Designing a nanobody against a NIPSNAP domain-containing protein

How can a binder cover a largely helical surface where nonpolar groups lie among charges of both signs? Burying the nonpolar groups pays, but a charge stripped of water needs a partner. This is the problem posed by a site on the NIPSNAP domain-containing protein of Sulfobacillus thermosulfidooxidans. All structures and outcomes here are computed rather than measured, with each effect taken from a comparison of predicted interfaces.

Target sequence: MAYIWVRSAVMRPERVLDAMTWAKQVTAYVNTLSEHQMSALYPFTGNQRQILWTCRHESLESLEQWIVRVRDDAGYIRMVETAQPGTFIMEMDDNILRILD

Starting nanobody: QVQLQESGGGLVQTGGSLRLSCKASGRTSGVVRMAWSRQAPGKQREFVASIEIETLKAYYSGSVKGRFTVSRDNAKETVYLQMNDLKPEDSAVYYCAAFAFVPLGGLDVLLTYWGRGTQVTVSS

Backbone model:
């Protein structure tokens, strides 16, 4: 049974390029922390004030372990703290979805 | 301003070994992590291995775990990738990356630097 972690982030409209740059950098960094790989996605159509990240896991245990690994990484914490979310990322929401198969 | 130079690529037979090197130069004091990625023709660049600079803790993709080892020589600012039991599917251009925090305009910003890559070809 497979699951997908989804994070959505709302970008400040006047800072979209900065937010996208940061999103690519954090994605590249996080993808060096384990075998699990997340993707950063930007809407080709629709609400262009959003960035999404997705990461697929084969179990909730794998997903939980990955979340803890990333959350506790000092470099990740530093990236999040120094990004000043109020400057180009306004809010974030996380969801864990079960893949219907 | 970090410059990365990969070396050690080449042609090797299935089951063989190669050791890649990545020398970092320039303003390296902010580098916190170095990584190896690879890209085969027509495929996306994929993560291979990484090392935390301060702790030397290493992480691997599932496809290379147990066969590849990443290490660092702190005195030479060089990261190595020892590749054993090579398979044709390991053929790719291997890129070194460095992740560095630098002060920009009063902010502590992460920058990512890439090397030019070194070709690894594993023949059947």

Numbering runs sequentially along each chain, not by an antibody scheme. At the start, the binder's CDR3 loop lays Phe99, Phe101 and Leu110 against a helical patch that includes target Tyr29 and Met79. Binder Arg33, Glu52 and Asp108 form salt bridges with target Asp73, Arg69 and Arg78, respectively. Every substitution is made in the binder, on the best design so far, called the reference.

1. Q: What follows from changing Phe99 to Tyr and Phe101 to Lys, both in CDR3? A: The variant is far inferior by the score. In the reference, Phe99 rests on target Ala28, Tyr29 and Thr32, and Phe101 on target Gly75, Arg78 and Met79. The variant has no reliable placement. A buried hydroxyl or a positive charge beside Arg78 could be responsible.

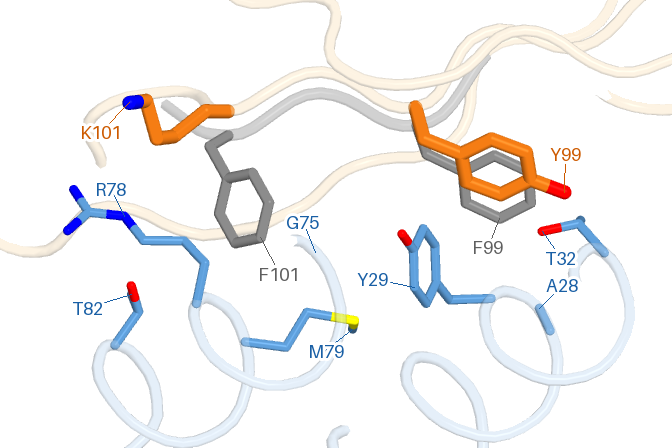
Phe99 to Tyr and Phe101 to Lys near target Tyr29, Thr32, Arg78 and Met79, with old side chains gray, new ones orange and target residues blue. Each close-up shows one of several predicted models, with close polar atoms joined by dashes; some don't hold up in repeat predictions, and the text doesn't count them.

2. Q: How does the design fare with Tyr59 to Glu in CDR2 and Leu110 to Phe in CDR3? A: It is predicted to bind more tightly and becomes the reference. Glu59 still touches target Leu33 and replaces a hydrogen bond to target Arg69 with a salt bridge. Binder Glu52 loses its own bridge to that arginine, and binder Lys57 now lies near it. Phe110 retains the backbone hydrogen bond to target Gln25 and the contacts with Tyr29 and Met79, while adding packing against Gln25. Either charge pairing or the larger nonpolar surface may account for the gain.

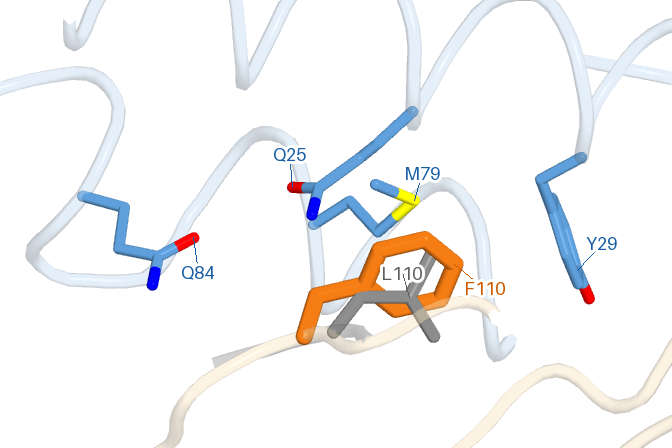
Leu110 to Phe beside target Gln25, Tyr29, Met79 and Gln84.

3. Q: What is the effect of Leu107 to Thr in CDR3? A: The substitution is computed to be favorable and is carried forward. Neither side chain makes lasting contact with the target, so the contacts do not explain the improvement.

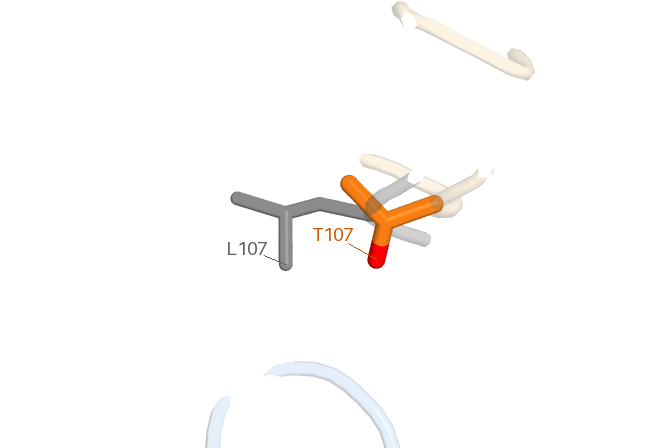
Leu107 to Thr, with no target residue close enough to draw.

4. Q: What happens with Glu52 to Gly in CDR2 and Phe110 to Leu? A: By the model, this variant is much less likely to bind. The nanobody sits differently: residue 110 leaves target Gln25, Tyr29 and Met79 for Ile77, Val80 and Glu81. Gly52 grazes target Asp72, whereas Glu52 has no stable contact. Leu110 fits the original arrangement in the starting design, so a CDR2 loosened by glycine may contribute, though this is not tested alone.

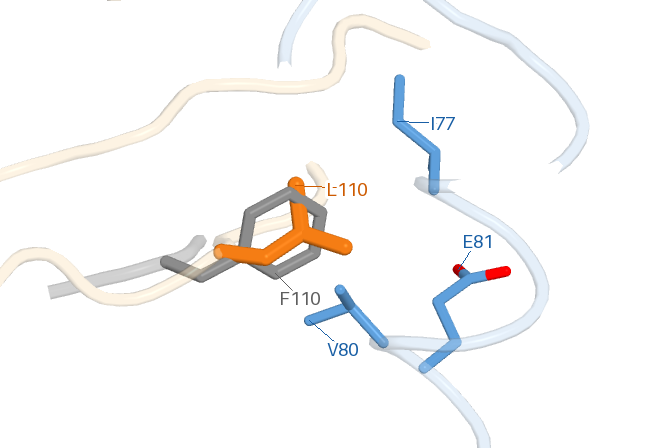
Phe110 to Leu near target Ile77, Val80 and Glu81, with the old binder laid onto the new pose.

5. Q: And Glu52 to Asp alone? A: The score is essentially unchanged, and the reference stays. Neither acid holds a contact with the target. The salt bridge from binder Arg33 to target Asp73 disappears at no evident cost, suggesting that this bridge is not decisive.

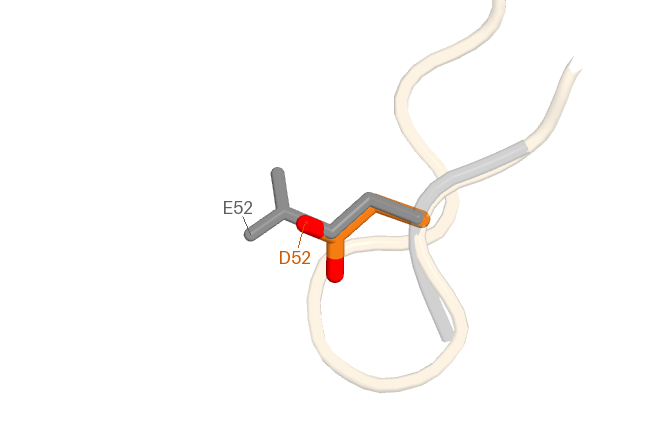
Glu52 to Asp, with no target residue within drawing range.

6. Q: How do Phe99 to Tyr and Phe110 to Pro act together in CDR3? A: Predicted binding is far weaker. Both original rings lean on target Tyr29, and the model cannot dock the variant with confidence. Tyrosine brings a polar group to this patch, while proline removes a ring's broad surface and may distort the backbone that bonds to target Gln25.

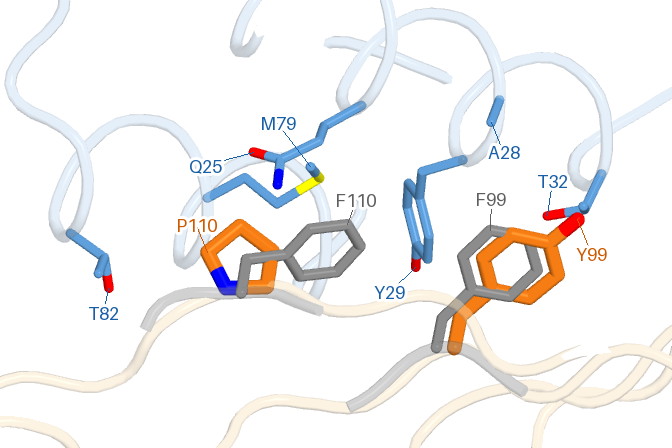
Phe99 to Tyr and Phe110 to Pro among target Gln25, Ala28, Tyr29, Thr32, Met79 and Thr82.

7. Q: What comes of Asp108 to Trp with Phe110 to Tyr in CDR3? A: The pair is computed to be strongly unfavorable, and no dependable complex emerges. Tryptophan cannot reproduce the salt bridge from Asp108 to target Arg78, and the added hydroxyl at 110 may fit poorly near target Tyr29 and Met79. Their shares of the loss are unknown.

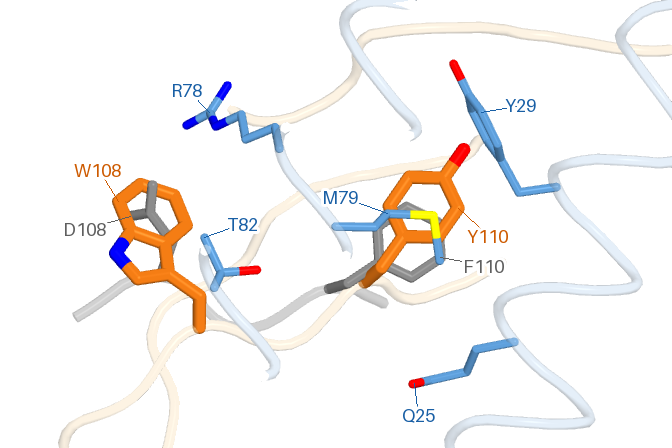
Asp108 to Trp and Phe110 to Tyr near target Gln25, Tyr29, Arg78 and Met79, with the variant laid onto the earlier design's pose.

8. Q: What does Phe99 to Val do by itself? A: It leaves the design far inferior by the score, with an uncertain placement. Valine is also nonpolar, but is probably too short to cover target Ala28, Tyr29 and Thr32 as the ring does. Here the loss can be assigned to position 99.

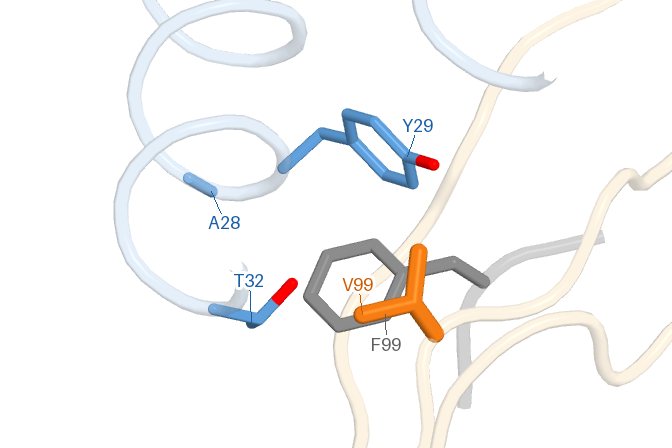
Phe99 to Val beside target Ala28, Tyr29 and Thr32.

9. Q: How does Arg33 to Trp in CDR1 compare? A: The model makes binding much less likely and settles on no clear arrangement. Binder Arg33 lies against target Tyr29 and Leu33 and pairs with Asp73, despite the nearby positive Arg69. Since variant 5 tolerates losing that bridge, the likelier problem is a rigid, bulky ring replacing a slender, flexible chain.

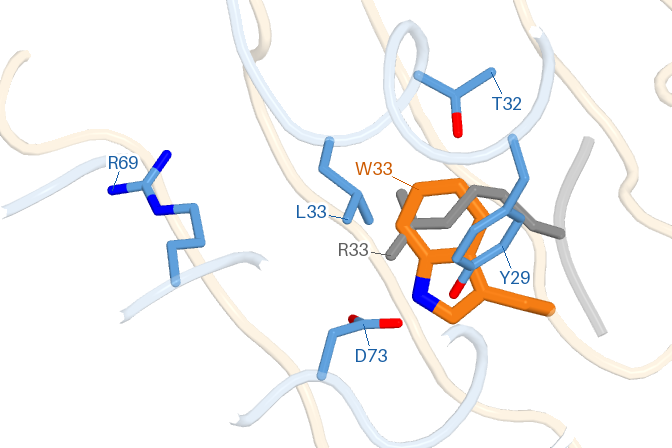
Arg33 to Trp among target Tyr29, Thr32, Leu33, Arg69 and Asp73.

10. Q: What results from Phe101 to Gln and Asp108 to Tyr in CDR3? A: The variant is predicted to bind much more weakly. Gln101 hydrogen-bonds to the backbone of target Gly75 and still touches Arg78, but gives up the phenylalanine's contact with Met79. Tyr108 packs against target Arg78 and Thr82 without a salt bridge, and binder Phe110 stops packing on target Gln25. The new contacts apparently fail to repay those lost.

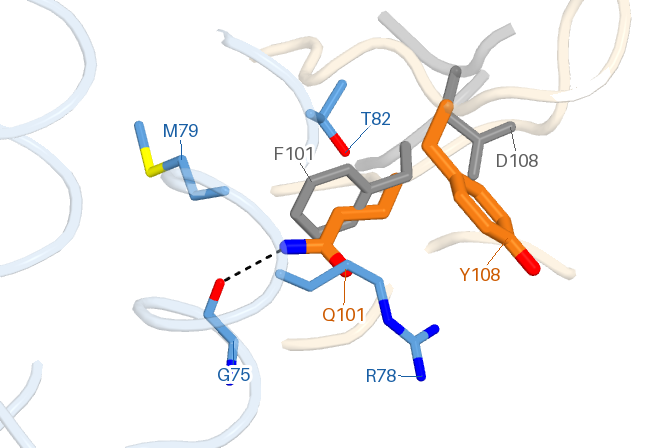
Phe101 to Gln and Asp108 to Tyr beside target Gly75, Arg78, Met79 and Thr82.

11. Q: How do Ser50 to Leu and Glu59 to Asn fare in CDR2? A: The computed effect is highly unfavorable, with no trustworthy docking. Ser50 sits against target Thr32 and hydrogen-bonds to its backbone; leucine lacks the hydroxyl and may crowd the spot. Neutral asparagine cannot keep the salt bridge to target Arg69. Either could explain the result.

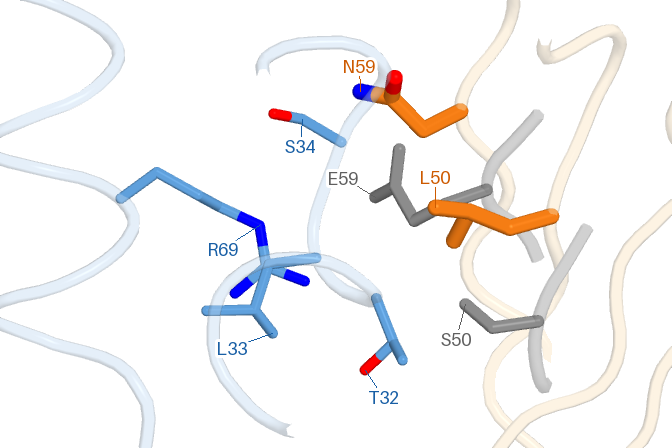
Ser50 to Leu and Glu59 to Asn near target Thr32, Leu33, Ser34 and Arg69.

12. Q: What about Lys57 to Arg in CDR2 with Asp108 to Glu in CDR3? A: This variant is superior by the score and becomes the reference. Glu108 preserves the salt bridge to target Arg78 and also packs against and hydrogen-bonds to Thr82, plausibly thanks to its extra methylene. Residue 57 remains a positive charge near target Arg69. The contacts point toward Glu108, but neither substitution is isolated.

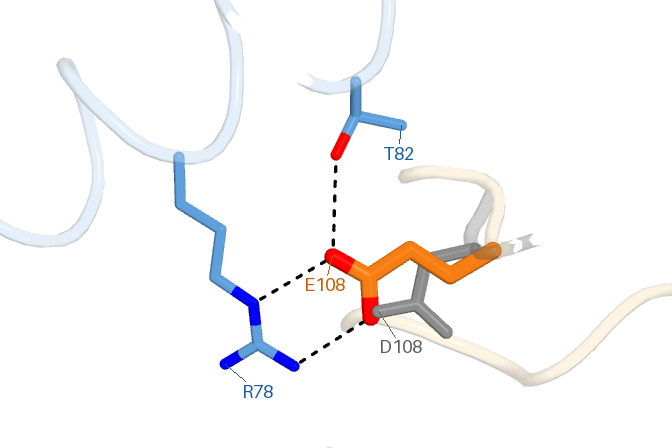
Asp108 to Glu beside target Arg78 and Thr82.

13. Q: What is the outcome of Val31 to Ile in CDR1? A: Predicted binding is about the same, so Val31 stays. Neither residue consistently reaches the target, and the extra carbon seems to find nothing to cover.

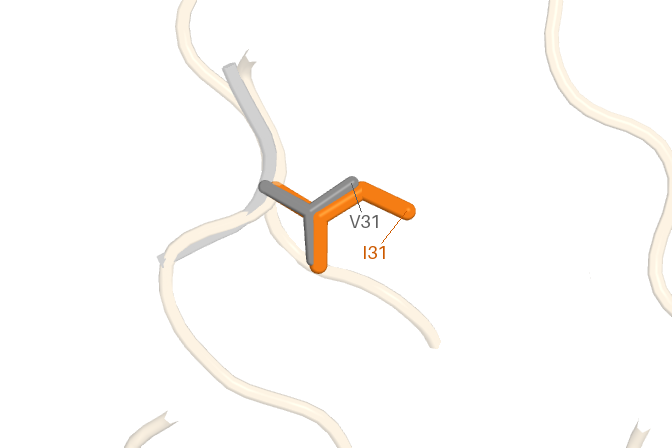
Val31 to Ile, with no target residue near enough to show.

14. Q: What follows Arg33 to Gly in CDR1 and Val109 to Asp in CDR3? A: Binding becomes far less likely, by the model, and the nanobody's position is unresolved. Glycine removes the side chain that meets target Tyr29 and Asp73. Val109 only brushes target Thr82, but a charge there might disturb CDR3, so the loss cannot be pinned on residue 33.

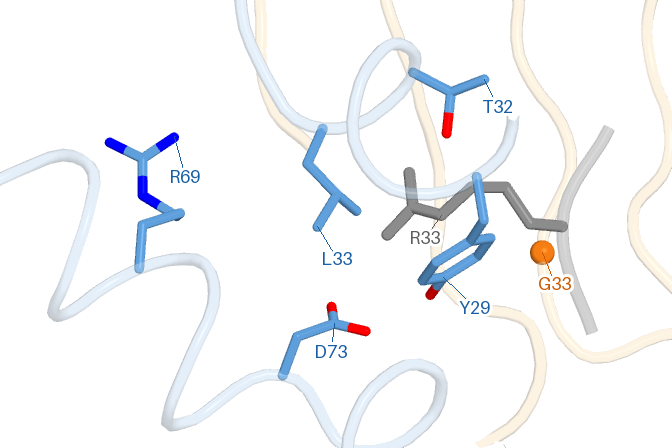
Arg33 to Gly near target Tyr29, Thr32, Leu33, Arg69 and Asp73.

15. Q: How does Glu52 to Asp combine with Thr112 to Glu in CDR3? A: The computed effect is neutral, and neither is kept. In this reference Glu52 lies near the like-charged target Asp73, and Asp52 does too. Glu112 skims target Ala28, where Thr112 has no regular contact, but alanine offers it no charge partner.

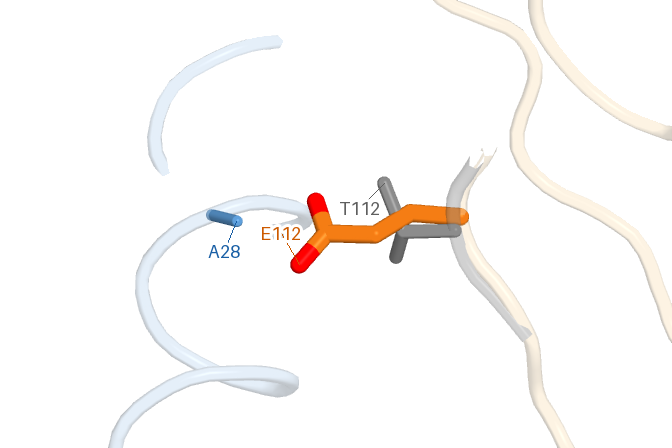
Thr112 to Glu near target Ala28.

16. Q: And Leu104 to Glu with Thr112 to Glu, both in CDR3? A: The variant is on a par with the reference by the score, and the reference stays. Residue 104 has no sustained target contact in either form, and Glu112 only grazes target Gln25 and Ala28. Both acids probably remain in water.

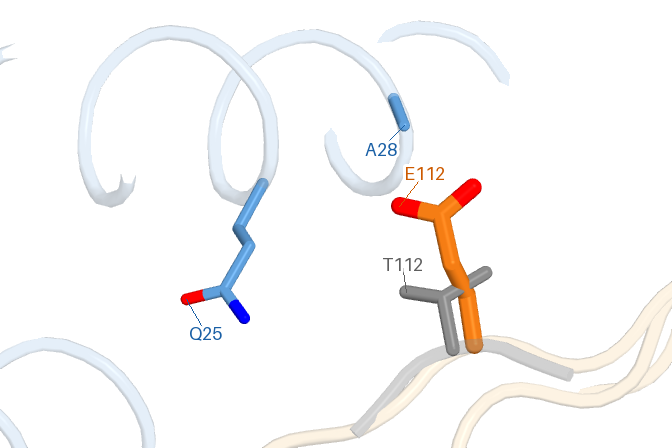
Thr112 to Glu near target Gln25 and Ala28.

17. Q: What happens with Phe99 to Leu and Glu108 to Pro in CDR3? A: Much weaker binding is predicted, without a credible placement. Leucine lacks the flat ring that covers target Ala28, Tyr29 and Thr32. Proline can form neither the salt bridge to target Arg78 nor the side-chain hydrogen bond to Thr82, and may also reshape the loop.

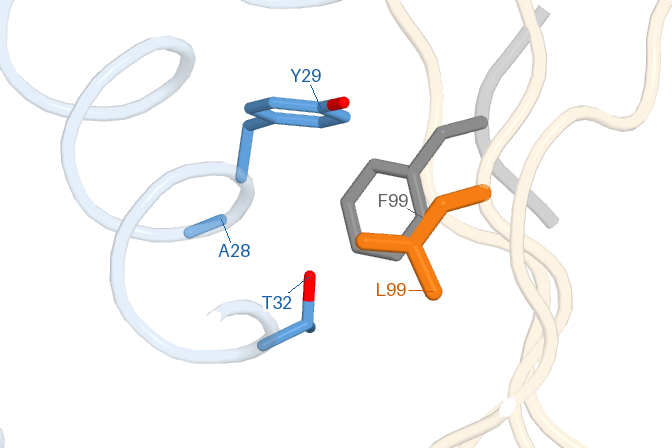
Phe99 to Leu beside target Ala28, Tyr29 and Thr32.

18. Q: How does the design respond to Glu108 to Phe and Phe110 to Tyr? A: It is far inferior by the score, and its docking is again uncertain. The acid facing target Arg78 is gone, and a hydroxyl is added to the ring facing target Tyr29 and Met79. As in variant 7, Tyr110 arrives with an aromatic residue at 108, so its own effect remains unknown.

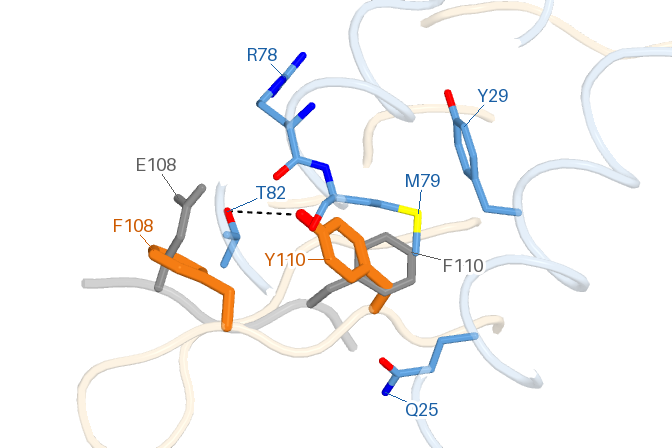
Glu108 to Phe and Phe110 to Tyr among target Gln25, Tyr29, Arg78, Met79 and Thr82.

The best design overall is variant 12, which carries Lys57 to Arg, Tyr59 to Glu, Leu107 to Thr, Asp108 to Glu and Leu110 to Phe. It is far superior to the start by the score, and its interface is predicted with confidence.

Final nanobody: QVQLQESGGGLVQTGGSLRLSCKASGRTSGVVRMAWSRQAPGKQREFVASIEIETLRAEYSGSVKGRFTVSRDNAKETVYLQMNDLKPEDSAVYYCAAFAFVPLGGTEVFLTYWGRGTQVTVSS

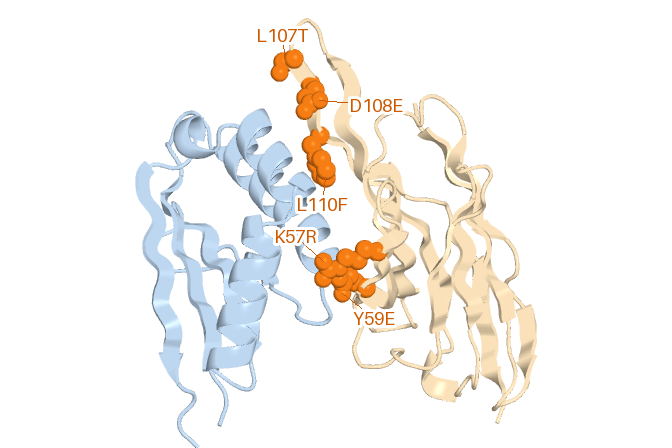
The whole final complex, with the target pale blue, the binder pale orange and the side chains that differ from the start as orange spheres.

What does this target want from a binder? The predictions favor phenylalanines at binder positions 99, 101 and 110, covering the patch around target Tyr29 and Met79, with the firmest evidence at 99. They favor acids facing the target's arginines: Glu59 for Arg69, and Glu108 for Arg78 and nearby Thr82. They also favor keeping the flexible Arg33 against target Tyr29 and the small, polar Ser50 against target Thr32, which framework Phe47 also touches. Thr107 is preferred for reasons the contacts do not reveal, while the substitutions tried at 31, 104 and 112 make little difference.

The clearest things to avoid are valine at 99 and tryptophan at 33. Paired substitutions also argue, less directly, against polar groups or proline in place of the three phenylalanines, glycine at 33 or 52, bulk at 50, and removing the negative charge at 59 or 108.